# A nanobody against a Rop-like protein, variant by variant

The target is a Rop-like protein from Pseudomonadota: MTDEELKKLEKEVKKAKRLAGEAAMELHDLIEDRLPDAYGELMAVAQNTYEACKVWDEANQKFLAASAATA

The starting binder is a nanobody (VHH): EVQLVESGGGVVQPGRSLRLSCAASGFRISRSVMHWVRQAPGKGLEWIGNIEEDGTTNYNPSLKSLVTISRDDSTNTLYLQMNSLRAEDTAIYYCARQNYFSGELAYWGKGTLVTVSS

The predicted pose of the binder on its target:
């Protein structure tokens, strides 16, 4: 794995972590300020947060594997 | 929808003070780490400071004696007090909300222009 390829994987992890953080902030704001009235949004917002975290986990596992192979 | 709107900018004389406001909607500022950042003409972004959920403030050491960050939870508004303004304080001033996981700044206002000029 070249240094360039490893940096690209690291950038993807950072992007996925940022997007998961944004989804988590939306879920937090829903729970804190808008329930019970907005309960109809809860499943969609929670699903989006779950999917964003899963994308991060997949990117992170790929980066860790690549880092271990290079070490 | 999360929105941040800065106001209070304008032309001020050197040595004067100015207070900027950042009105937040769509979330509670007391539940987020909030930042002030500025960008002078032709320069990169310069971090001014932040205020944490518990009210703890942290400042760029080069600006610490000149600025104060505060908030009013009842109006959901963040403030930046700037004292002893100098020409080098001319910049667009932004408020921003920190991302929960990455620590990067996730939501930014459009900014308010401060010009320090005789």
């Amino acid at each position: 794995m070249t240094d360039e390829e490893l940096k690209k994987l690291e950038k993807e992890v950072k992007k996925a972590k940022r997007l998961a953080g944004e989804a988590a902030m939306e879920l937090h704001d829903l729970i804190e300020d808008r329930l019970p009235d907005a309960y109809g949004e809860l499943m969609a917002v929670a699903q989006n947060t779950y999917e964003a975290c899963k994308v991060w986990d997949e990117a992170n596992q790929k980066f860790l594997a690549a880092s271990a192979a290079t070490a | 929808e999360v929105q941040l709107v800065e106001s209070g900018g304008g032309v001020v004389q050197p040595g004067r003070s100015l207070r900027l406001s950042c009105a937040a909607s769509g979330f509670r500022i007391s539940r987020s780490v909030m930042h002030w950042v500025r960008q002078a003409p032709g320069k990169g972004l310069e971090w001014i400071g932040n205020i944490e959920e518990d009210g703890t403030t942290n400042y760029n050491p080069s600006l610490k004696s000149l600025v104060t960050i505060s908030r009013d939870d009842s109006t959901n508004t963040l403030y930046l007090q700037m004292n002893s303004l100098r020409a080098e304080d001319t910049a667009i001033y932004y408020c921003a909300r920190q991302n929960y996981f990455s620590g990067e700044l996730a939501y930014w206002g459009k900014g308010t222009l401060v010009t320090v000029s005789s």

Residues are numbered sequentially along each chain, without an antibody numbering scheme. Every structure and binding outcome described here comes from computational prediction, and none has been measured.

The site is a helical stretch of the target, from K17 to D33. One end carries the basic K17 and R18, and the other carries H28 and the acidic D29, E32 and D33. Between them, the small A20, G21 and A24 form a largely nonpolar patch next to M25, with E22 and E26 alongside.

The binder meets this surface mainly through its third complementarity-determining loop, CDR3, with help from CDR1. Each variant is built on the reference, meaning the best design so far, and compared with it. Replacements are always in the binder.

## CDR1 and the acidic end

In our computational screen, F27->Y with G103->D is predicted to strengthen binding. In CDR1, F27 only grazes target D29 and D33, whereas Y27 rests against D29. Position 103, in CDR3, has no stable contact as either glycine or aspartate, and binder S102 loses its contact with target R18. Tyrosine's more polar ring may suit the acidic surface, and D103 could affect the loop's shape or charge, but the two effects cannot be separated. Both replacements enter the reference.

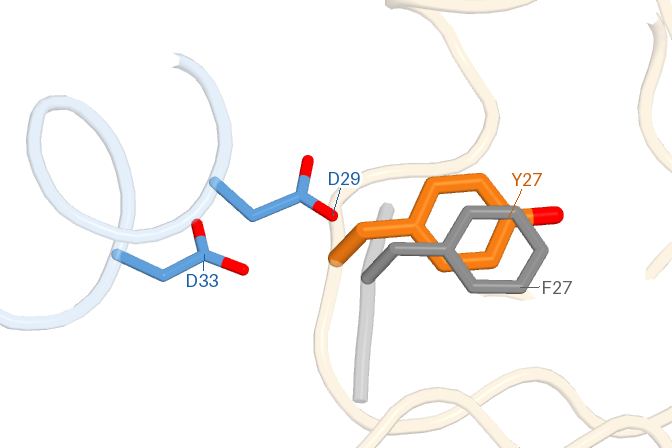
F27->Y beside target D29 and D33, with the old side chain in gray, the new one in orange and the target's residues in blue. The close-ups each come from a single predicted structure, whose polar contacts are dashed; the text counts only contacts that most of the models share.

## CDR3 across the middle of the helix

According to the prediction, R97->Y with Y100->R makes the binder much worse at holding the target. In the reference, R97 lies against target M25 and forms a salt bridge with D29. Y100 covers target A24, M25 and H28, and hydrogen-bonds to that histidine. The variant cannot be placed reliably on the target, so its contacts are unknown. Removing a charge pair and an aromatic surface together is plausibly more than the interface can absorb, and the reference stays.

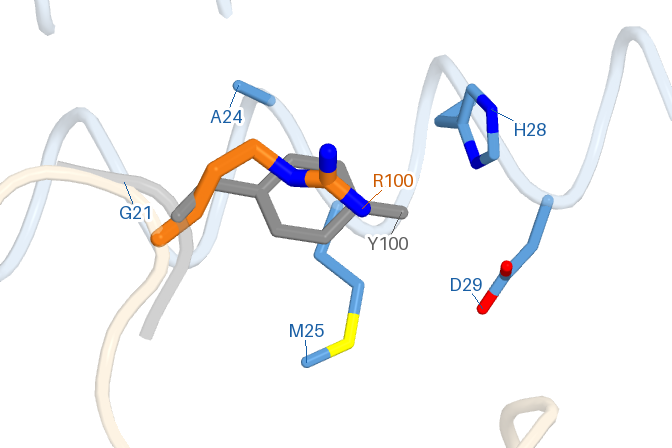
Y100->R, with target G21, A24, M25, H28 and D29.

Once F101->D and Y107->S are in place, the binder is expected to bind far more loosely. F101 spreads over target K17, A20, G21 and A24, while Y107 leans on M25. No dependable bound arrangement emerges for the variant. Glycine and alanine let a flat ring approach a helix closely, and they offer little to compensate an aspartate for shedding water. Serine also lacks tyrosine's reach, so either replacement could contribute. Neither is kept.

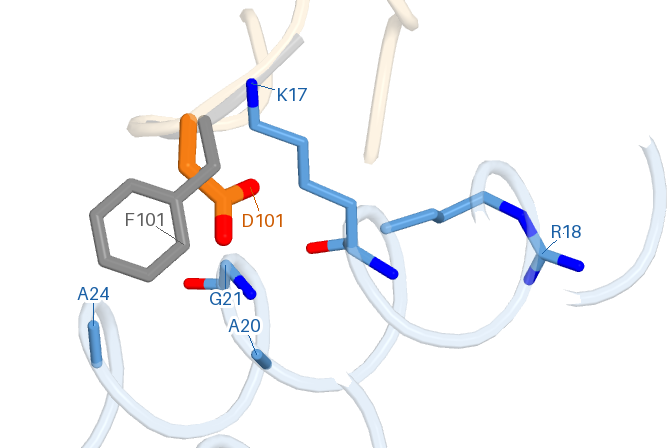
F101->D, with the variant laid onto the earlier design's pose beside target K17, R18, A20, G21 and A24.

With N99->H included, the binder is predicted to fall far behind the reference. N99 hydrogen-bonds to the backbone of target R18 and sits against G21. Histidine preserves both interactions and adds packing against R18, but the salt bridge from binder E104 to R18 disappears. The larger ring may disturb its surroundings where the loop runs close to the helix. A replacement can keep its own contacts and still cost a neighbor one.

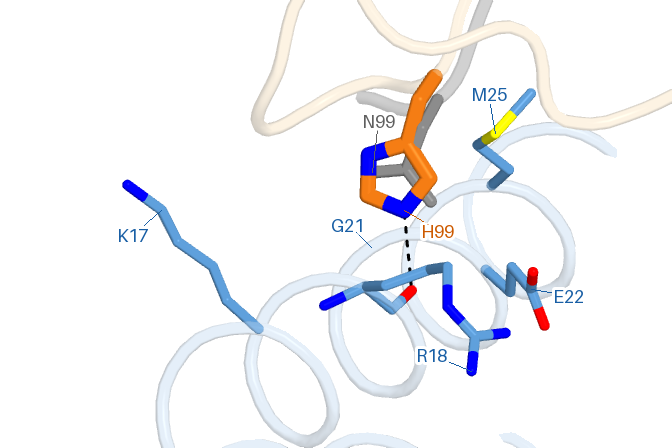
N99->H, with target K17, R18, G21, E22 and M25.

In our screen, R28->K with Y100->A is predicted to weaken binding. R28, in CDR1, lies along target E32 and D33, while lysine only brushes D33 despite carrying the same charge. A100 touches target G21 but gives up tyrosine's contacts with A24, M25 and H28, including the hydrogen bond. Both positions lose coverage, so the decline cannot be assigned to just one, and both replacements are dropped.

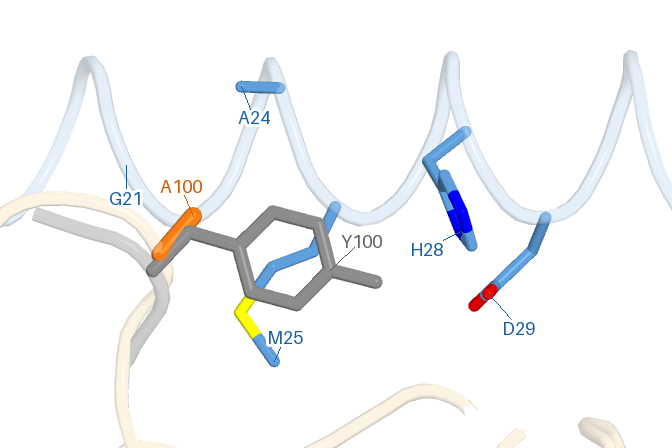
Y100->A, with target G21, A24, M25, H28 and D29.

According to the prediction, R31->S with N99->G leaves the binder much less able to hold the target. R31, in CDR1, contacts target H28 and forms a salt bridge with E32, and serine scarcely reaches either. G99 loses asparagine's hold on the target R18 backbone and on G21, leaving only a glancing contact with M25. Glycine may also make CDR3 more flexible, raising the cost of settling into a bound shape. This pair alone does not show which loss matters more.

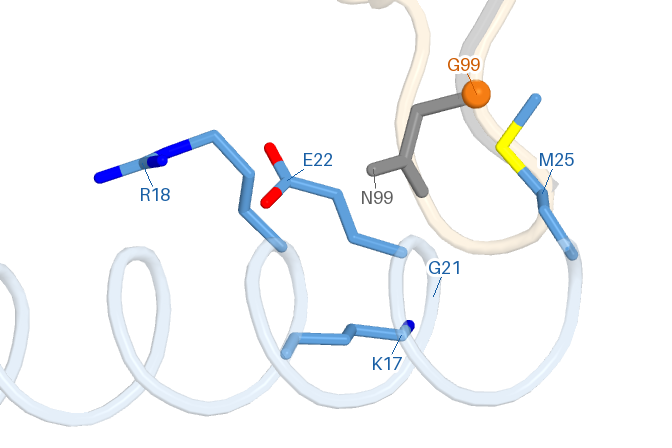
N99->G, with target K17, R18, G21, E22 and M25.

Once N99->I is made, the modelled binder holds the target far more loosely. Isoleucine touches a broader area, spanning target R18, G21, E22 and M25, but its side chain cannot hydrogen-bond to the R18 backbone. Elsewhere, binder Y100 gains contact with target G21, while binder R28 leaves target D33 and binder A106 leaves M25. The branched side chain seems to shift the fit, and its extra contact is apparently a poor trade for a well-placed polar group.

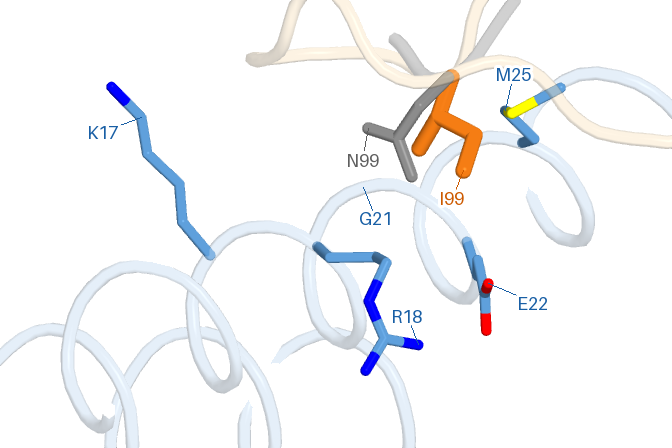
N99->I, with target K17, R18, G21, E22 and M25.

## The charged flanks and the patch between them

As long as Y27->K and E104->Q are included, the binder is expected to underperform the reference by a wide margin. Y27 rests on target D29, and E104 lies against target R18 and forms a salt bridge with it. Lysine might seem a natural partner for the acidic end, yet the variant yields no trustworthy pose. It loses a ring on one flank and a negative charge on the other, and either could matter.

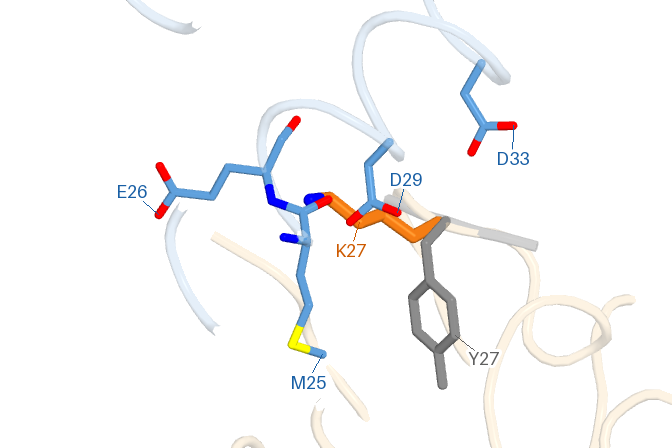
Y27->K, with the variant laid onto the earlier design's pose beside target M25, E26, D29 and D33.

In our screen, R97->Q is predicted to weaken binding sharply. Arginine does two jobs here: its long side chain lies against target M25, and its charged tip pairs with D29. Glutamine is shorter and neutral, and the variant's position on the target is too uncertain to interpret. Because this replacement stands alone, it points to R97 itself as important, probably through its combination of reach and charge.

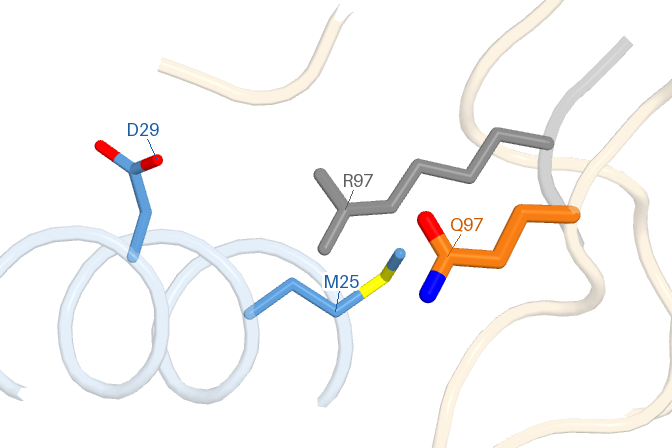
R97->Q, with target M25 and D29.

According to the prediction, Y27->V with F101->Q greatly worsens the binder's hold. Valine removes the ring that meets target D29, and glutamine puts a polar amide where phenylalanine covers target K17, A20, G21 and A24. Again there is no reliable complex to inspect. The result fits a preference for a nonpolar ring at 101, although the change at 27 may share the responsibility.

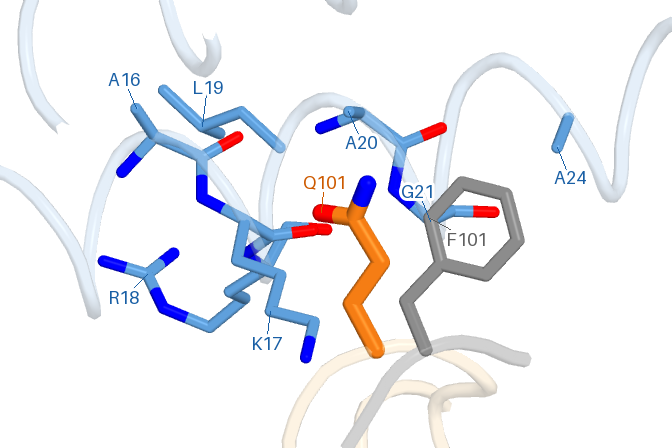
F101->Q, with the variant laid onto the earlier design's pose near target residues including K17, A20, G21 and A24.

Once R31->S is introduced on its own, the binder is predicted to bind more tightly. Arginine's packing against target H28 and E32 and its salt bridge to E32 give way to only faint contact with both. The contacts do not explain the gain. One possibility is that an exposed salt bridge fails to repay the cost of immobilizing and partly dehydrating a long side chain.

S31 joins the reference. The result also suggests that N99->G drives the large loss when the two replacements are paired.

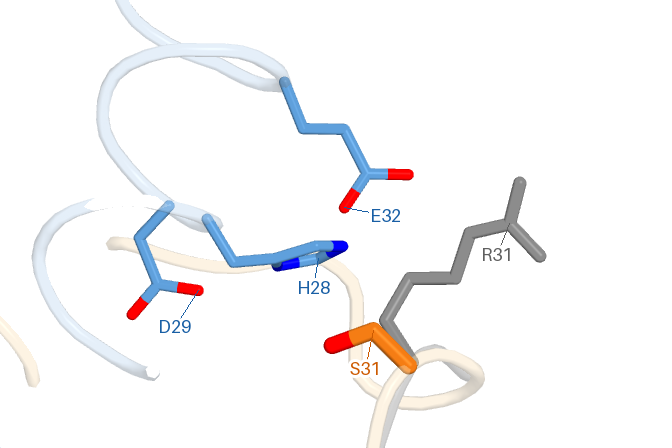
R31->S, with target H28, D29 and E32.

With S102->T and E104->D included, the binder is expected to outbind the reference. S102 has no persistent contact, whereas threonine, with its extra methyl group, settles against target K17 and R18. D104 still touches R18 but no longer forms glutamate's salt bridge. Lysine and arginine have hydrocarbon stems as well as charged tips, so added packing is a plausible source of the gain, though neither replacement is tested alone. Both are carried forward alongside Y27, S31 and D103.

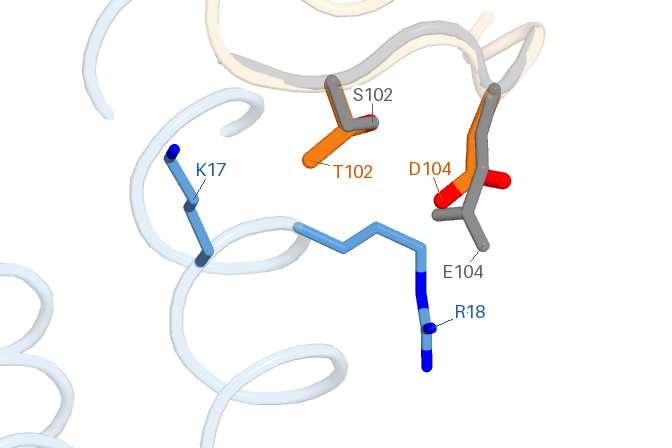
S102->T and E104->D, with target K17 and R18.

## CDR3 around target G21 and M25

In our screen, N99->Y is predicted to weaken binding greatly. Tyrosine lies against target R18 and E22, giving up both the hydrogen bond to the R18 backbone and the contact with G21. The disturbance spreads: binder D104 leaves target R18, binder A106 leaves M25, and binder Y27 loses the backbone hydrogen bond it makes with target D33 in the current reference. The ring probably needs more room than this position offers, and N99 stays.

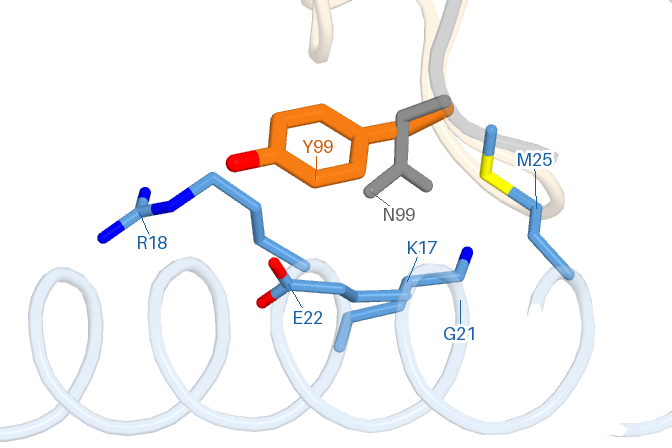
N99->Y, with target K17, R18, G21, E22 and M25.

According to the prediction, Y100->L makes the binder far worse at holding the target. Leucine finds no lasting contact where tyrosine covers target A24, M25 and H28 and hydrogen-bonds to H28. Binder T102 also loses touch with target R18. Hydrophobic character alone appears insufficient here, since tyrosine adds reach, a flat face and a polar tip that leucine cannot supply.

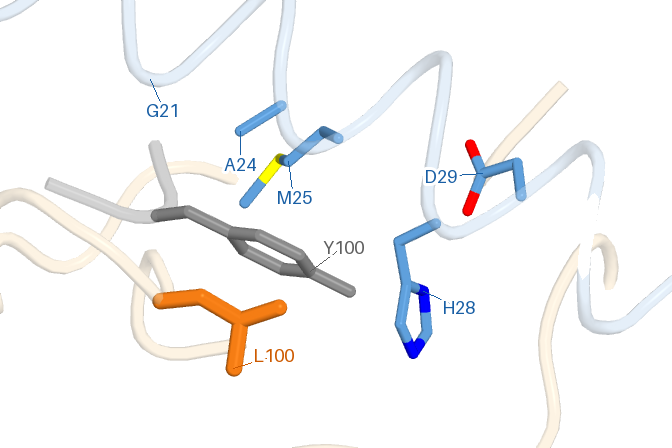
Y100->L, with target G21, A24, M25, H28 and D29.

Once N99->D is in place, the binder is expected to bind much more loosely. Aspartate is almost the same shape as asparagine, yet the variant has no credible placement on the target. Asparagine's amide can donate a hydrogen bond to the backbone carbonyl of target R18. Aspartate normally cannot, and would bring a negative charge close to that oxygen and to target E22. Taken together, the variants at 99 suggest a need for both compact size and a hydrogen-bond donor.

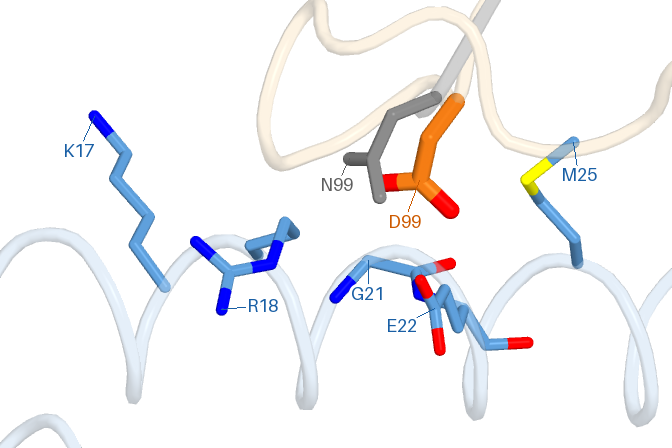
N99->D, with the variant laid onto the earlier design's pose beside target K17, R18, G21, E22 and M25.

With Q98->I included, the binder is predicted to track the reference closely. Both side chains only skim target M25. The contacts of CDR1 rearrange: R28 moves from target E32 to D33 and makes a backbone hydrogen bond there, Y27 loses its own to D33, and S31 gains one to target H28. These exchanges seem to balance, and position 98 may tolerate the change because it is so little involved. The reference keeps Q98.

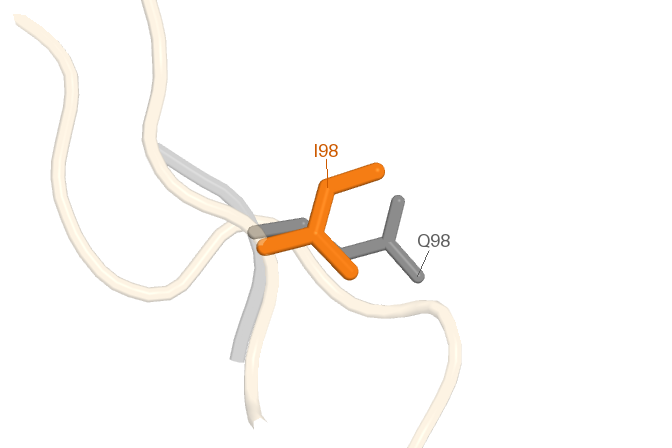
Q98->I, with no target residue close enough to be drawn.

In our screen, R97->I is predicted to cause a large loss of binding. Isoleucine maintains the contact with target M25 but cannot form the salt bridge to D29. New contacts from binder Y27 to target M25 and from binder Y100 to target G21 do not compensate. Read beside R97->Q, this suggests that the charge pair with D29 is central to what arginine contributes, as neither a neutral polar nor a nonpolar side chain stands in for it.

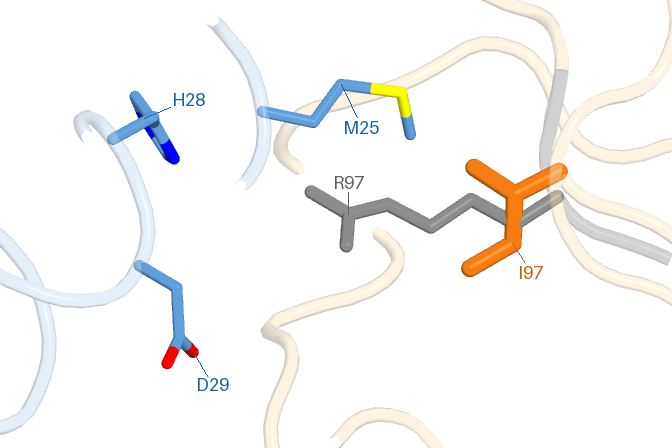
R97->I, with target M25, H28 and D29.

According to the prediction, F101->Y leaves the binder with a much poorer hold on the target. The only addition is a hydroxyl on the ring that covers target K17, A20, G21 and A24, but the variant can no longer be positioned with confidence. The close fit may leave that hydroxyl without room or without a hydrogen-bond partner. This agrees with the paired variants carrying aspartate or glutamine at 101, which also add polarity.

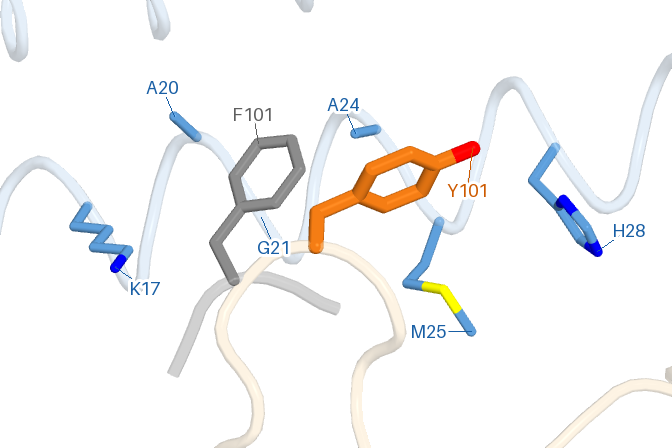
F101->Y, with target K17, A20, G21, A24, M25 and H28.

## The edges at target K17 and D33

Once Y27->F and T102->D are introduced, the binder is predicted to bind far more loosely. Y27 makes a backbone hydrogen bond with target D33, while F27 only grazes D29 and D33. D102 keeps threonine's contact with target R18 but loses K17. An acid next to these basic residues looks attractive, but it may fit less well than threonine, and it crowds negative charge beside binder D103 and D104. The two effects are not separated, and neither replacement is kept.

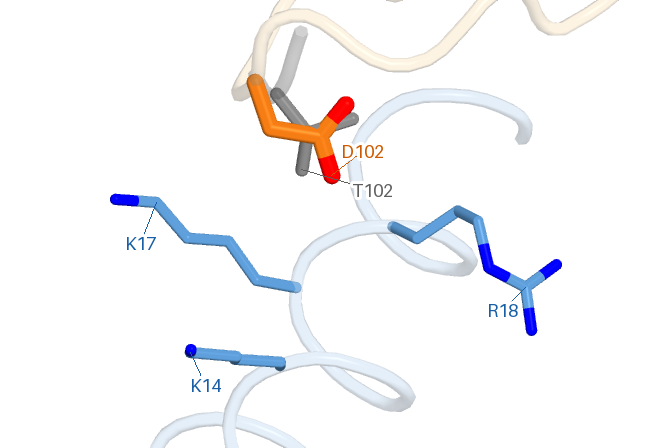
T102->D, with target K14, K17 and R18.

## The whole interface

The best design of the series is: EVQLVESGGGVVQPGRSLRLSCAASGYRISSSVMHWVRQAPGKGLEWIGNIEEDGTTNYNPSLKSLVTISRDDSTNTLYLQMNSLRAEDTAIYYCARQNYFTDDLAYWGKGTLVTVSS

It carries F27->Y, R31->S, S102->T, G103->D and E104->D, and its predicted binding is far better than that of the starting binder. Its interface is modelled with confidence.

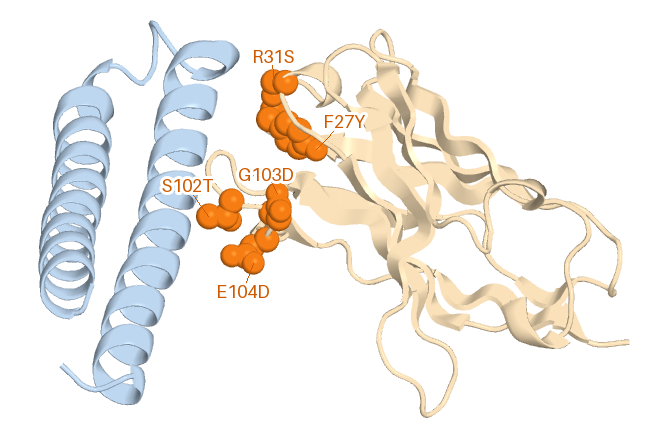
The whole final complex, with the target in pale blue, the binder in pale orange and the side chains that differ from the start as orange spheres.

The predictions favor an interface carried by CDR3 positions 97, 99, 100 and 101. Position 97 calls for arginine, which lies along target M25 and pairs with D29. Position 99 calls for asparagine, a compact, neutral donor that reaches the target R18 backbone beside G21. Tyrosine at 100 covers target A24 and M25 and hydrogen-bonds to H28, while phenylalanine at 101 lays a nonpolar ring over A20, G21 and A24. Binder A106 and Y107 add contact with target M25, though neither is tested alone.

Around this core, the predictions favor serine over arginine at 31, T102 together with D104 at the basic end, and Y27 at the acidic end together with D103, which has no stable contact of its own. Salt bridges need to be judged individually: designs improve while losing those from positions 31 and 104, whereas every variant that replaces R97 fares much worse.

The changes to avoid are removing the positive charge at 97, making 99 bulkier, acidic or glycine, taking the ring from 100, and adding polarity at 101. In this core, even replacements as conservative as N99->D and F101->Y are predicted to weaken binding greatly.